# Substitutions in a nanobody directed at a DUF1330 protein

The target is a DUF1330 domain-containing protein from Pseudomonadota, and the sequence used here may represent one domain of it.

Target sequence: MHLIEILLPLRDADGEAFPAEYYDDLAQHLTDKFGGVTSFLRAPAEGRWHGGGATQREDIAVMEVMARSFDREWWAALKNELTAKFRQEELIVRCQMVELL

The site is mostly helical, comprising Asp25 and His29, a stretch from Glu73 to Lys85, and the loop residue Arg87. The binder is a nanobody (VHH) of 125 residues, numbered sequentially rather than by an antibody scheme.

Starting design: EVQLLESGGGLVQPGGSLRLSCAASGRTDGIQAMGWFRQAPGKGREFVATIFLLTGIAYYGDSVKGRFTISRDNSKNTAYLQMNSLRAEDTAVYYCAAGKEYSKDWDDPSGWDYWGQGTQVTVSS

Structure prediction before any mutation:
């Protein structure tokens, strides 16, 4: 099984929240394609030991998908679409292998 | 230089259905999205639907959600708009659009690079 995580900002560069529809529509598409999605808020972690600046990151939304296969082309396209939609330089989309017990 | 050719418009009774097609030709490499806009007489272009070609993810204008479905066939460089439960207010010229860059403005005409010449849809009792 593959665990895919999508890290999304809650606010744009001006501090304005993105429309709730952005998250709801994405969650619906992922549910339709993969059978389910888990979404949650994550508080920013503080940097320790390294990292120079002590800049705190805003809270983020994380969407989590479990999939039997990992279509790299499809996920790369989704990352590009979301990067533009959320006006980011680059969104984080990451994948790891997991076992279901 | 991308050319877009719409087809499938016509006259239909209220409650009826039509299926529009938009075939892209020319230098179609790199088209990321295709979409539909419509323009009734005396009004601006209204967003109808967008589909992102690689992911297949689609978005709809509020006035058409639940009634219209956009789809694509990448092997034919073609987008389709299935229009069900048509109403008189759906009467308009329907324009196909295509874009080569991802844009947050996919629901606004300024976010698109290429346009078709339009196909007339008339819903009349």
């Amino acid at each position: 099984m593959h665990l895919i995580e999508i890290l999304l900002p809650l606010r744009d560069a001006d501090g304005e929240a993105f429309p709730a529809e952005y998250y709801d529509d994405l969650a619906q598409h992922l549910t339709d394609k993969f059978g389910g999605v888990t979404s949650f808020l994550r508080a920013p972690a503080e940097g320790r030991w390294h990292g120079g600046g002590a800049t705190q990151r805003e809270d983020i939304a994380v969407m989590e998908v479990m999939a039997r296969s990992f279509d790299r082309e499809w996920w790369a396209a989704l990352k590009n679409e979301l990067t533009a939609k959320f006006r980011q330089e680059e969104l984080i989309v990451r994948c790891q292998m997991v076992e279901l017990l | 230089e991308v050319q877009l050719l719409e087809s499938g418009g016509g006259l239909v009774q209220p409650g009826g259905s039509l299926r529009l097609s938009c075939a892209a030709s020319g230098r179609t490499d790199g088209i990321q999205a295709m979409g539909w806009f419509r323009q009734a007489p005396g009004k601006g272009r209204e967003f109808v639907a967008t589909i992102f070609l690689l992911t297949g993810i689609a978005y709809y204008g509020d006035s058409v959600k639940g009634r219209f479905t956009i789809s694509r066939d990448n092997s034919k460089n073609t987008a389709y708009l299935q229009m069900n439960s048509l109403r008189a207010e759906d009467t308009a010229v329907y324009y196909c659009a295509a874009g080569k860059e991802y844009s947050k403005d996919w629901d606004d005409p300024s976010g698109w690079d290429y346009w078709g010449q339009g196909t007339q849809v008339t819903v009349s009792s």

All structures and binding effects here are computed predictions, and experiments might show otherwise.

The starting design engages the site through Phe52, Leu54, Thr55, Ile57 and Tyr59 in its CDR2 loop, and Tyr102 and Lys104 in CDR3. Each trial makes substitutions in the incumbent, the best binder design so far, and is judged against it.

## Trial 1: Phe52 to Glu

Phe52, which rests against target Glu81, becomes glutamate. The variant ranks worse and is set aside. It has no reliable placement on the target, but a plausible cause is that an aromatic contact gives way to repulsion between carboxylates.

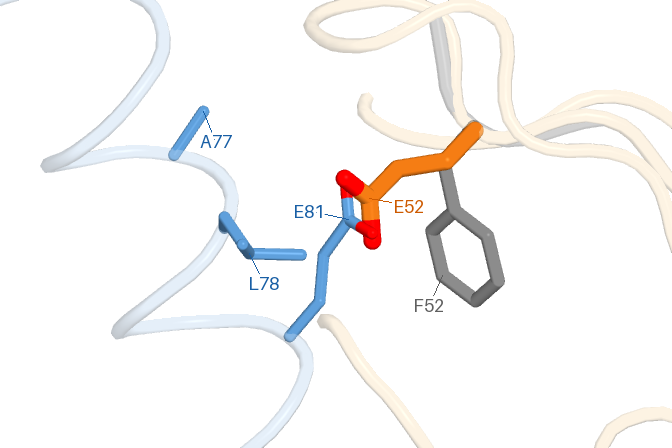
Phe52 to Glu, laid onto the earlier pose, with the old side chain gray, the new one orange, and target Ala77, Leu78 and Glu81 blue. Dashes in these pictures mark polar contacts in a single prediction; some don't hold up in repeat predictions, and the text doesn't count them.

## Trial 2: Ile57 to Ala

Ile57, which lies against target His29, is shortened to alanine. Predicted binding is reduced. The complex cannot be modelled with confidence, though a methyl group is probably too small to cover the histidine ring.

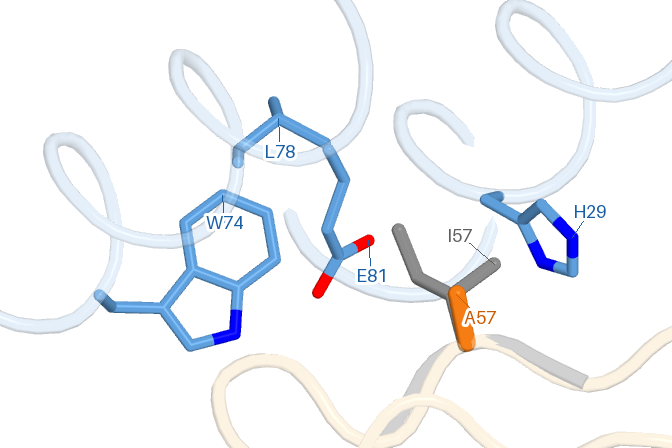
Ile57 to Ala, laid onto the earlier pose, with target His29, Trp74, Leu78 and Glu81.

## Trial 3: Tyr102 to Glu

Glutamate replaces Tyr102, the CDR3 residue contacting target Asn80 and Glu81. The result is a poorer predicted binder, with no dependable pose. As at position 52, the likely costs are a lost ring and a negative charge near an acidic target residue.

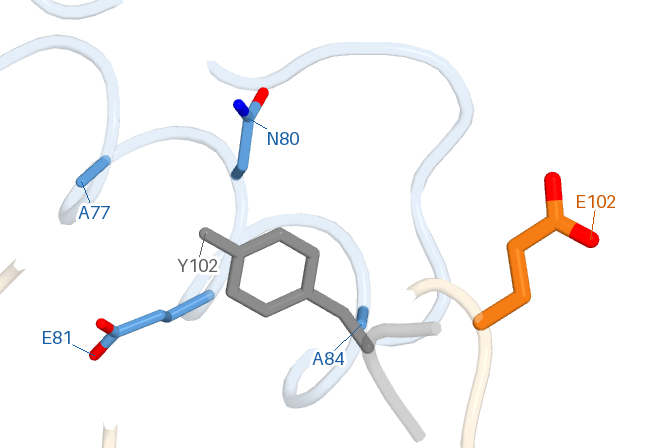
Tyr102 to Glu, laid onto the earlier pose, with target Asn80, Glu81 and Ala84.

## Trial 4: Leu54 to Glu

Leu54, in contact with target Ala77, becomes glutamate. This variant is predicted to bind more weakly, and its position on the target is uncertain. A carboxylate presumably gains little from an alanine methyl group in return for shedding water.

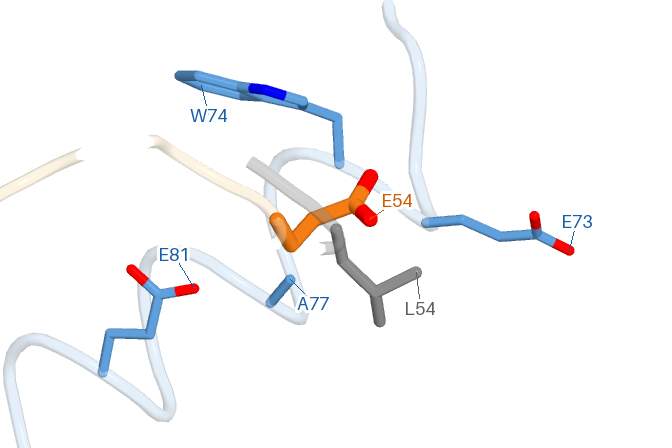
Leu54 to Glu, with target Glu73, Trp74, Ala77 and Glu81.

## Trial 5: Leu54 to Ile

The same leucine, against target Ala77, is exchanged for isoleucine. Predicted binding is greatly improved, and the variant becomes the incumbent. Ile54 keeps the alanine contact and also reaches target Glu73. Since the isomers share their size and nonpolar character, the gain probably comes from shape, with branching nearer the backbone fitting this helix better.

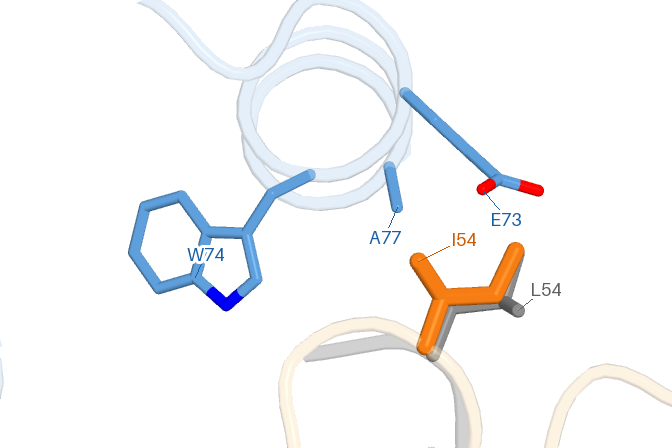
Leu54 to Ile, with target Glu73, Trp74 and Ala77.

## Trial 6: Phe52 to Tyr and Ala58 to Pro

Tyrosine replaces Phe52 beside target Glu81, and proline replaces Ala58, which only grazes target His29. Predicted binding is essentially unchanged, and neither substitution is kept. The contacts also stay the same, suggesting that the loop tolerates the added hydroxyl and the stiffer backbone together.

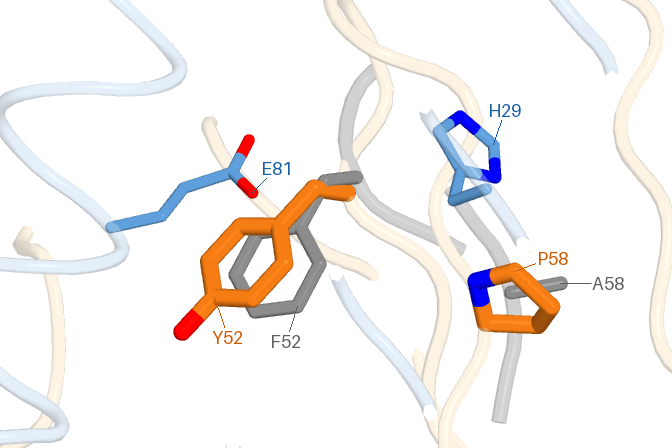
Phe52 to Tyr and Ala58 to Pro, with target His29 and Glu81.

## Trial 7: Phe52 to Glu and Thr55 to Ile

Phe52, against target Glu81, becomes glutamate, while Thr55 becomes isoleucine. The threonine nestles among target Trp74, Ala77, Leu78 and Glu81, with a hydrogen bond to Glu81 and a backbone hydrogen bond to Trp74. The variant ranks far worse and yields no trustworthy pose. Removing the threonine hydroxyl may add to the penalty already seen for Glu52, although its share is not isolated.

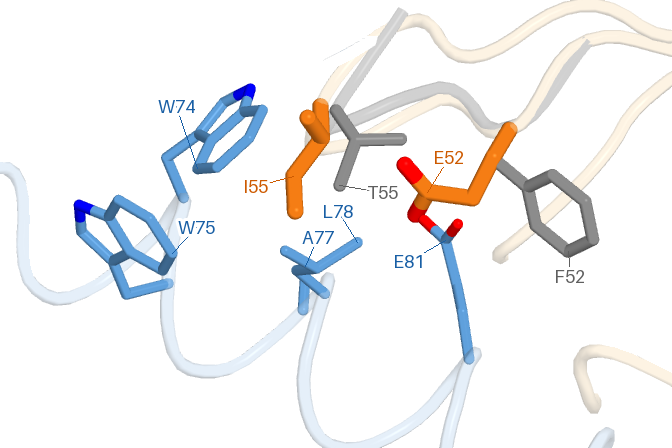
Thr55 to Ile and Phe52 to Glu, laid onto the earlier pose, with target Trp74, Ala77, Leu78 and Glu81.

## Trial 8: Thr55 to Ser and Ile57 to Ala

Thr55, hydrogen-bonded to target Glu81, becomes serine, and Ile57, against target His29, becomes alanine. Predicted binding is sharply reduced, with no well-defined complex. Serine retains a hydroxyl, so the loss of nonpolar bulk is a reasonable explanation, particularly as Ala57 is unfavorable alone.

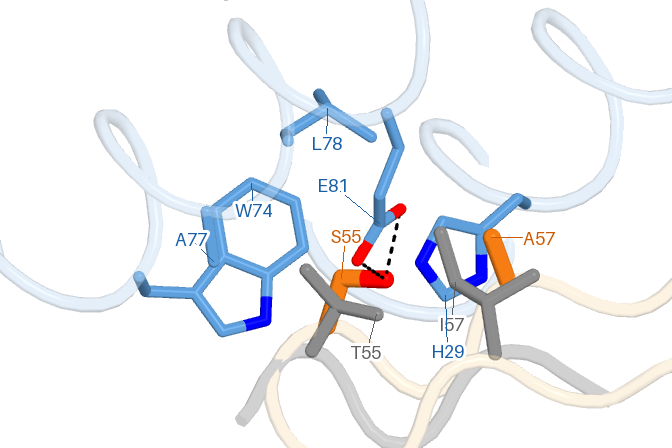
Thr55 to Ser and Ile57 to Ala, with target His29, Trp74, Leu78 and Glu81.

## Trial 9: Thr55 to Tyr, Ile57 to Thr and Tyr102 to Ile

Tyrosine replaces Thr55 at the center of the site, threonine replaces Ile57 at target His29, and isoleucine replaces Tyr102 at target Asn80 and Glu81. The modelled interface deteriorates.

The binder shifts, bringing Tyr55 against target Leu26, His29, Leu78, Glu81, Leu82 and Lys85. Binder Thr57 and Gln32 hydrogen-bond to target Glu81 and Asn80, respectively. However, Ile102 scarcely reaches the target, Ile54 leaves target Glu73, and Lys104 leaves target Arg87. The large ring at position 55 may gain its contacts by displacing others.

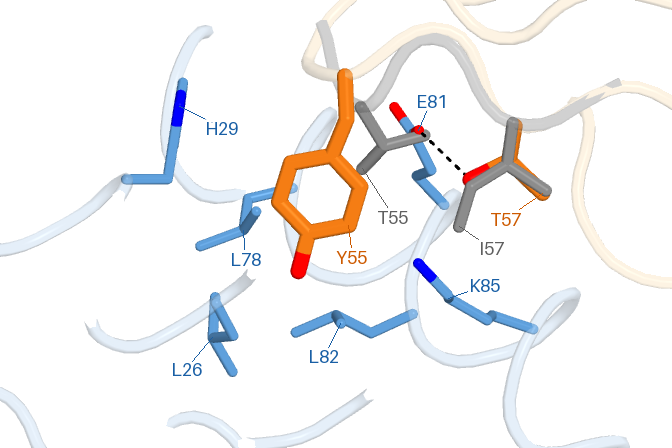
Thr55 to Tyr and Ile57 to Thr, with the old binder laid onto the new pose near target His29, Leu78, Glu81 and Lys85.

## Trial 10: Phe52 to Arg and Tyr59 to Ala

Phe52, beside target Glu81, becomes arginine, and Tyr59 becomes alanine. This tyrosine hydrogen-bonds to target Lys85 in the starting design but only brushes Asp25 and Lys85 in the incumbent. The variant is a far poorer predicted binder and cannot be placed reliably. Any attraction between arginine and the target glutamate apparently fails to compensate for removing both rings.

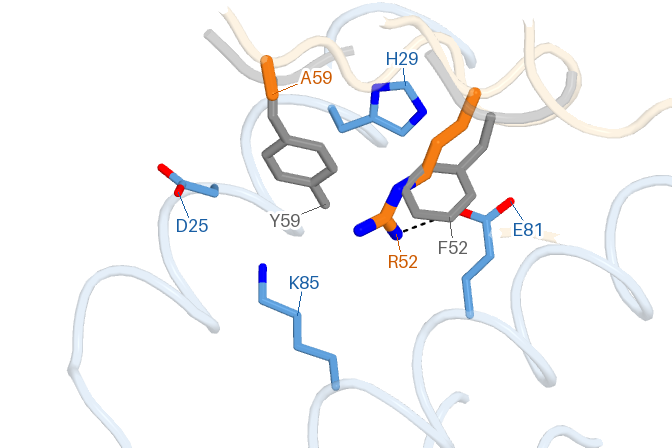
Phe52 to Arg and Tyr59 to Ala, with target Asp25, His29, Glu81 and Lys85.

## Trial 11: Gly30 to Ser, Ile54 to Val and Ile57 to Leu

Gly30 in CDR1, which has no persistent target contact, becomes serine. Valine replaces Ile54 at target Glu73 and Ala77, and leucine replaces Ile57 at target His29. The combination ranks worse.

Val54 contacts target Trp74 and Ala77, while Leu57 spans target Leu26 and His29. The backbone hydrogen bond of Thr55 moves from target Trp74 to His29, Tyr59 settles against target Lys85, and binder Lys65 forms a salt bridge with target Asp25. These gains do not explain the decline, which could reflect the smaller valine or lost glycine flexibility.

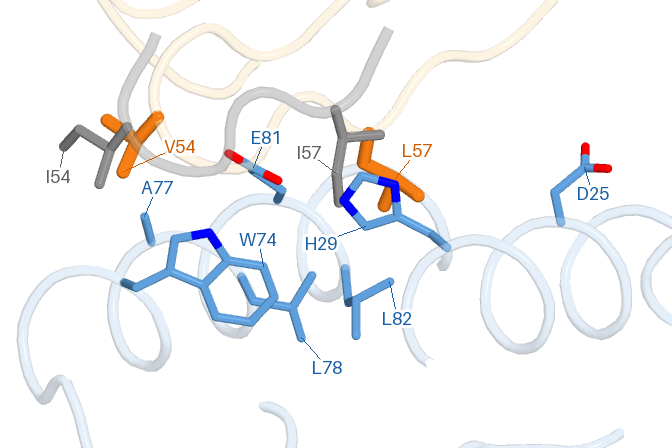
Ile57 to Leu and Ile54 to Val, with target Asp25, His29, Trp74 and Ala77.

## Trial 12: Thr55 to Leu and Tyr59 to Asn

Thr55, seated between target Trp74 and Glu81, becomes leucine, and Tyr59, lightly touching target Asp25 and Lys85, becomes asparagine. The variant is predicted to bind more weakly.

In a shifted pose, Leu55 meets target His29, Leu78, Glu81 and Leu82, and Asn59 has no stable partner. Despite some new contacts elsewhere, binder Ile54, Ile57 and Tyr102 lose target Glu73, His29 and Glu81, respectively. The resemblance to trial 9 suggests that a larger residue at position 55 pushes the loop out of register.

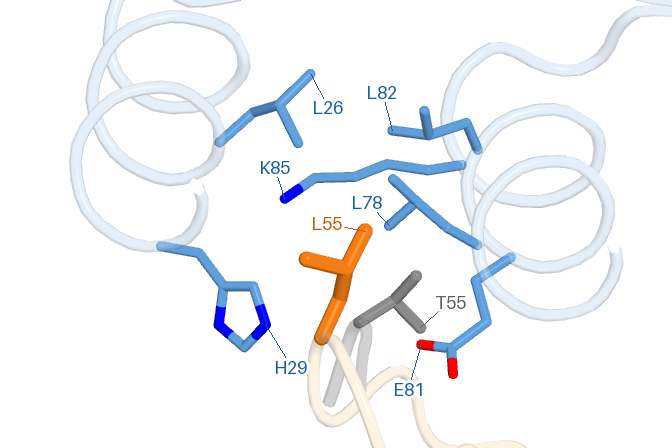
Thr55 to Leu, with the old binder laid onto the new pose near target His29, Leu78, Glu81 and Leu82.

## Trial 13: Gln32 to Lys and Ile57 to Leu

Lysine replaces Gln32, a CDR1 residue without a lasting target contact, and leucine replaces Ile57 at target His29. The modelled interface improves, and both substitutions join Ile54 in the incumbent.

Leu57 reaches target Leu26 as well as His29, and Tyr59 lies against target Lys85. The Thr55 backbone hydrogen bond again switches from target Trp74 to His29, while Ile54 trades target Glu73 for Trp74. Lys32 stays unengaged, so leucine may drive the rearrangement. The gain cannot be assigned to it, however, since trial 11 also contains Leu57 and lysine could favor this acidic target from a distance.

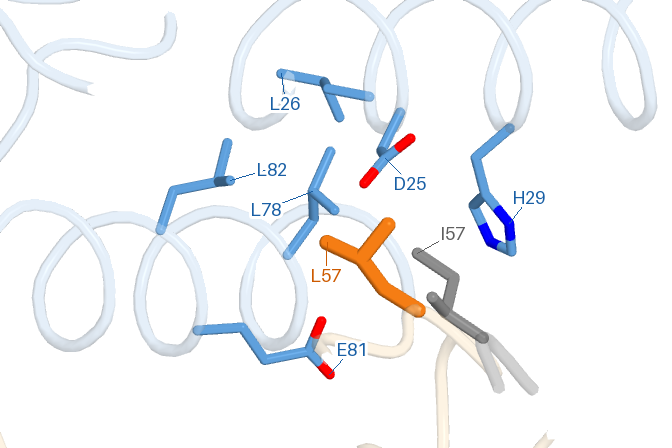
Ile57 to Leu, with target Leu26, His29, Leu78 and Leu82.

## Trial 14: Phe52 to Lys, Tyr59 to Trp and Tyr102 to Gln

Phe52 at target Glu81 becomes lysine, Tyr59 at target Lys85 becomes tryptophan, and Tyr102 at target Asn80 and Glu81 becomes glutamine. Predicted binding is greatly reduced.

Lys52 and Gln102 both touch target Glu81, and Trp59 covers target Tyr22, Asp25 and Lys85. CDR3 loses interactions present in the incumbent: salt bridges from Lys104 to target Glu89 and from Asp107 to target Arg87, and a hydrogen bond from Trp106 to the backbone of target Ala84. Flexible polar chains may be poor replacements for the rings around target Glu81, though tryptophan could also contribute.

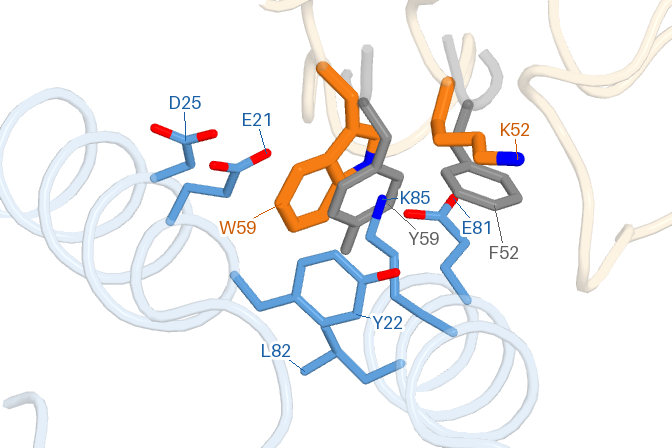
Tyr59 to Trp and Phe52 to Lys, with target Tyr22, Asp25, Glu81 and Lys85.

## Trial 15: Phe52 to Tyr, Lys104 to Pro and Asp107 to Asn

Phe52 at target Glu81 becomes tyrosine, Lys104 becomes proline, and Asp107, paired with target Arg87, becomes asparagine. Besides its salt bridge to target Glu89, the lysine lies against target Arg87, makes a backbone hydrogen bond to it, and hydrogen-bonds to the backbone of target Gln88. The variant is predicted to bind more tightly and becomes the incumbent.

Tyr52 and Pro104 preserve the packing against target Glu81 and Arg87, respectively. Those polar interactions disappear, however, and binder Trp106 loses target Ala84 and Lys85. The contacts therefore do not explain the gain. Proline may stiffen CDR3 in a useful conformation, but its effect is not isolated.

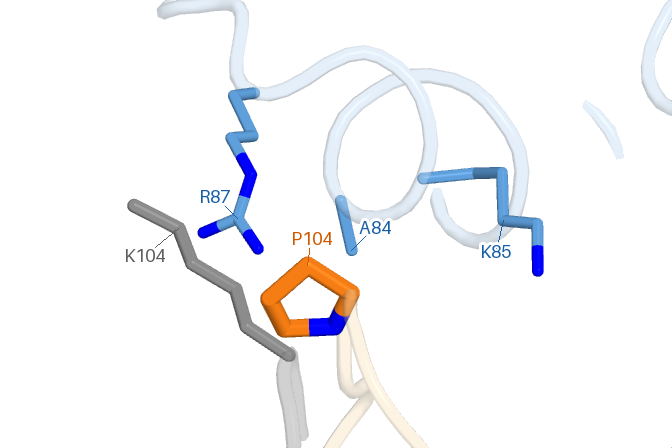
Lys104 to Pro, with the old binder laid onto the new pose near target Ala84, Lys85 and Arg87.

## Trial 16: Asp108 to Gly

Asp108 in CDR3, which makes no consistent contact with the target, becomes glycine. The variant ranks worse. Gly108 is equally unengaged, and binder Trp106 gains a contact with target Tyr22. The cost is presumably indirect, perhaps arising from a more flexible loop.

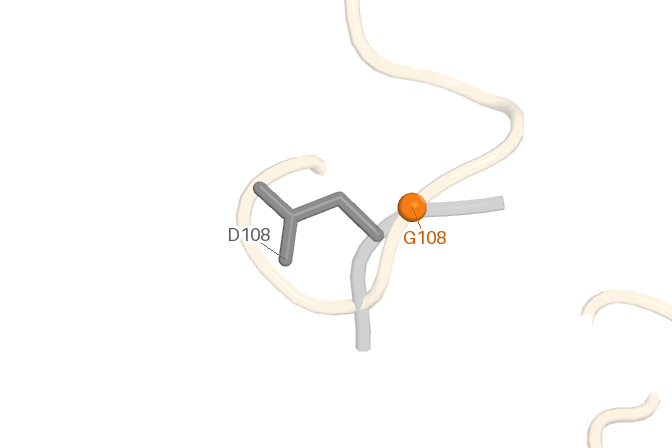
Asp108 to Gly, with no target residue near enough to be drawn.

## Trial 17: Leu57 to Asn, Tyr59 to Glu and Tyr102 to Thr

Asparagine replaces Leu57 at target His29, glutamate replaces Tyr59 at target Lys85, and threonine replaces Tyr102 at target Asn80 and Glu81. The modelled interface deteriorates severely.

Asn57 hydrogen-bonds to target His29 and Glu81, and Glu59 forms a salt bridge with target Lys85 but approaches the like charge of target Asp25. Thr102 merely skims target Ala84, and Pro104 loses target Arg87. The new polar bonds, which must compete with water, probably cannot repay the lost packing and added repulsion.

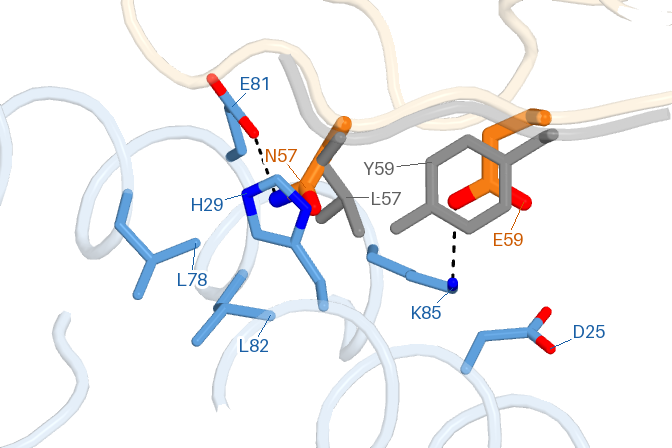
Leu57 to Asn and Tyr59 to Glu, with target Asp25, His29, Glu81 and Lys85.

## The final design and the preferences of the site

The best design overall comes from trial 15 and carries Gln32 to Lys, Phe52 to Tyr, Leu54 to Ile, Ile57 to Leu, Lys104 to Pro and Asp107 to Asn. It ranks far better than the starting design, and its interface is predicted with confidence.

Final design: EVQLLESGGGLVQPGGSLRLSCAASGRTDGIKAMGWFRQAPGKGREFVATIYLITGLAYYGDSVKGRFTISRDNSKNTAYLQMNSLRAEDTAVYYCAAGKEYSPDWNDPSGWDYWGQGTQVTVSS

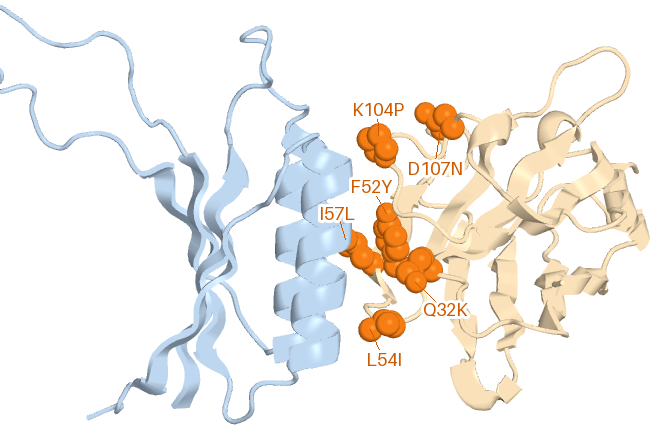
The final complex, with the target pale blue, the binder pale orange, and side chains that differ from the start as orange spheres.

The predictions favor a closely fitted CDR2 as the core of the interface. Isoleucine at position 54, against target Glu73, Trp74 and Ala77, is the only substitution that improves the ranking on its own. Threonine appears to suit position 55, where it fits among target Trp74, Ala77 and Leu78 and hydrogen-bonds to Glu81, although its replacements are tested only in combinations. Position 57 favors a substantial aliphatic side chain, such as leucine, over target His29.

Around this core, the predictions favor aromatic rings: phenylalanine or tyrosine at 52 and tyrosine at 102 beside target Glu81, and tyrosine at 59 against target Lys85. Proline at 104 is compatible with target Arg87, and binder Asp108 is better retained than changed to glycine despite lacking a steady contact.

They disfavor glutamate at 52, 54 or 102 and alanine at 57, as well as combinations that enlarge residue 55 or put a positive charge at 52. Although the site is rich in charged residues, its modelled preference is for well-shaped packing, and extra salt bridges or hydrogen bonds do not by themselves signal a better predicted binder.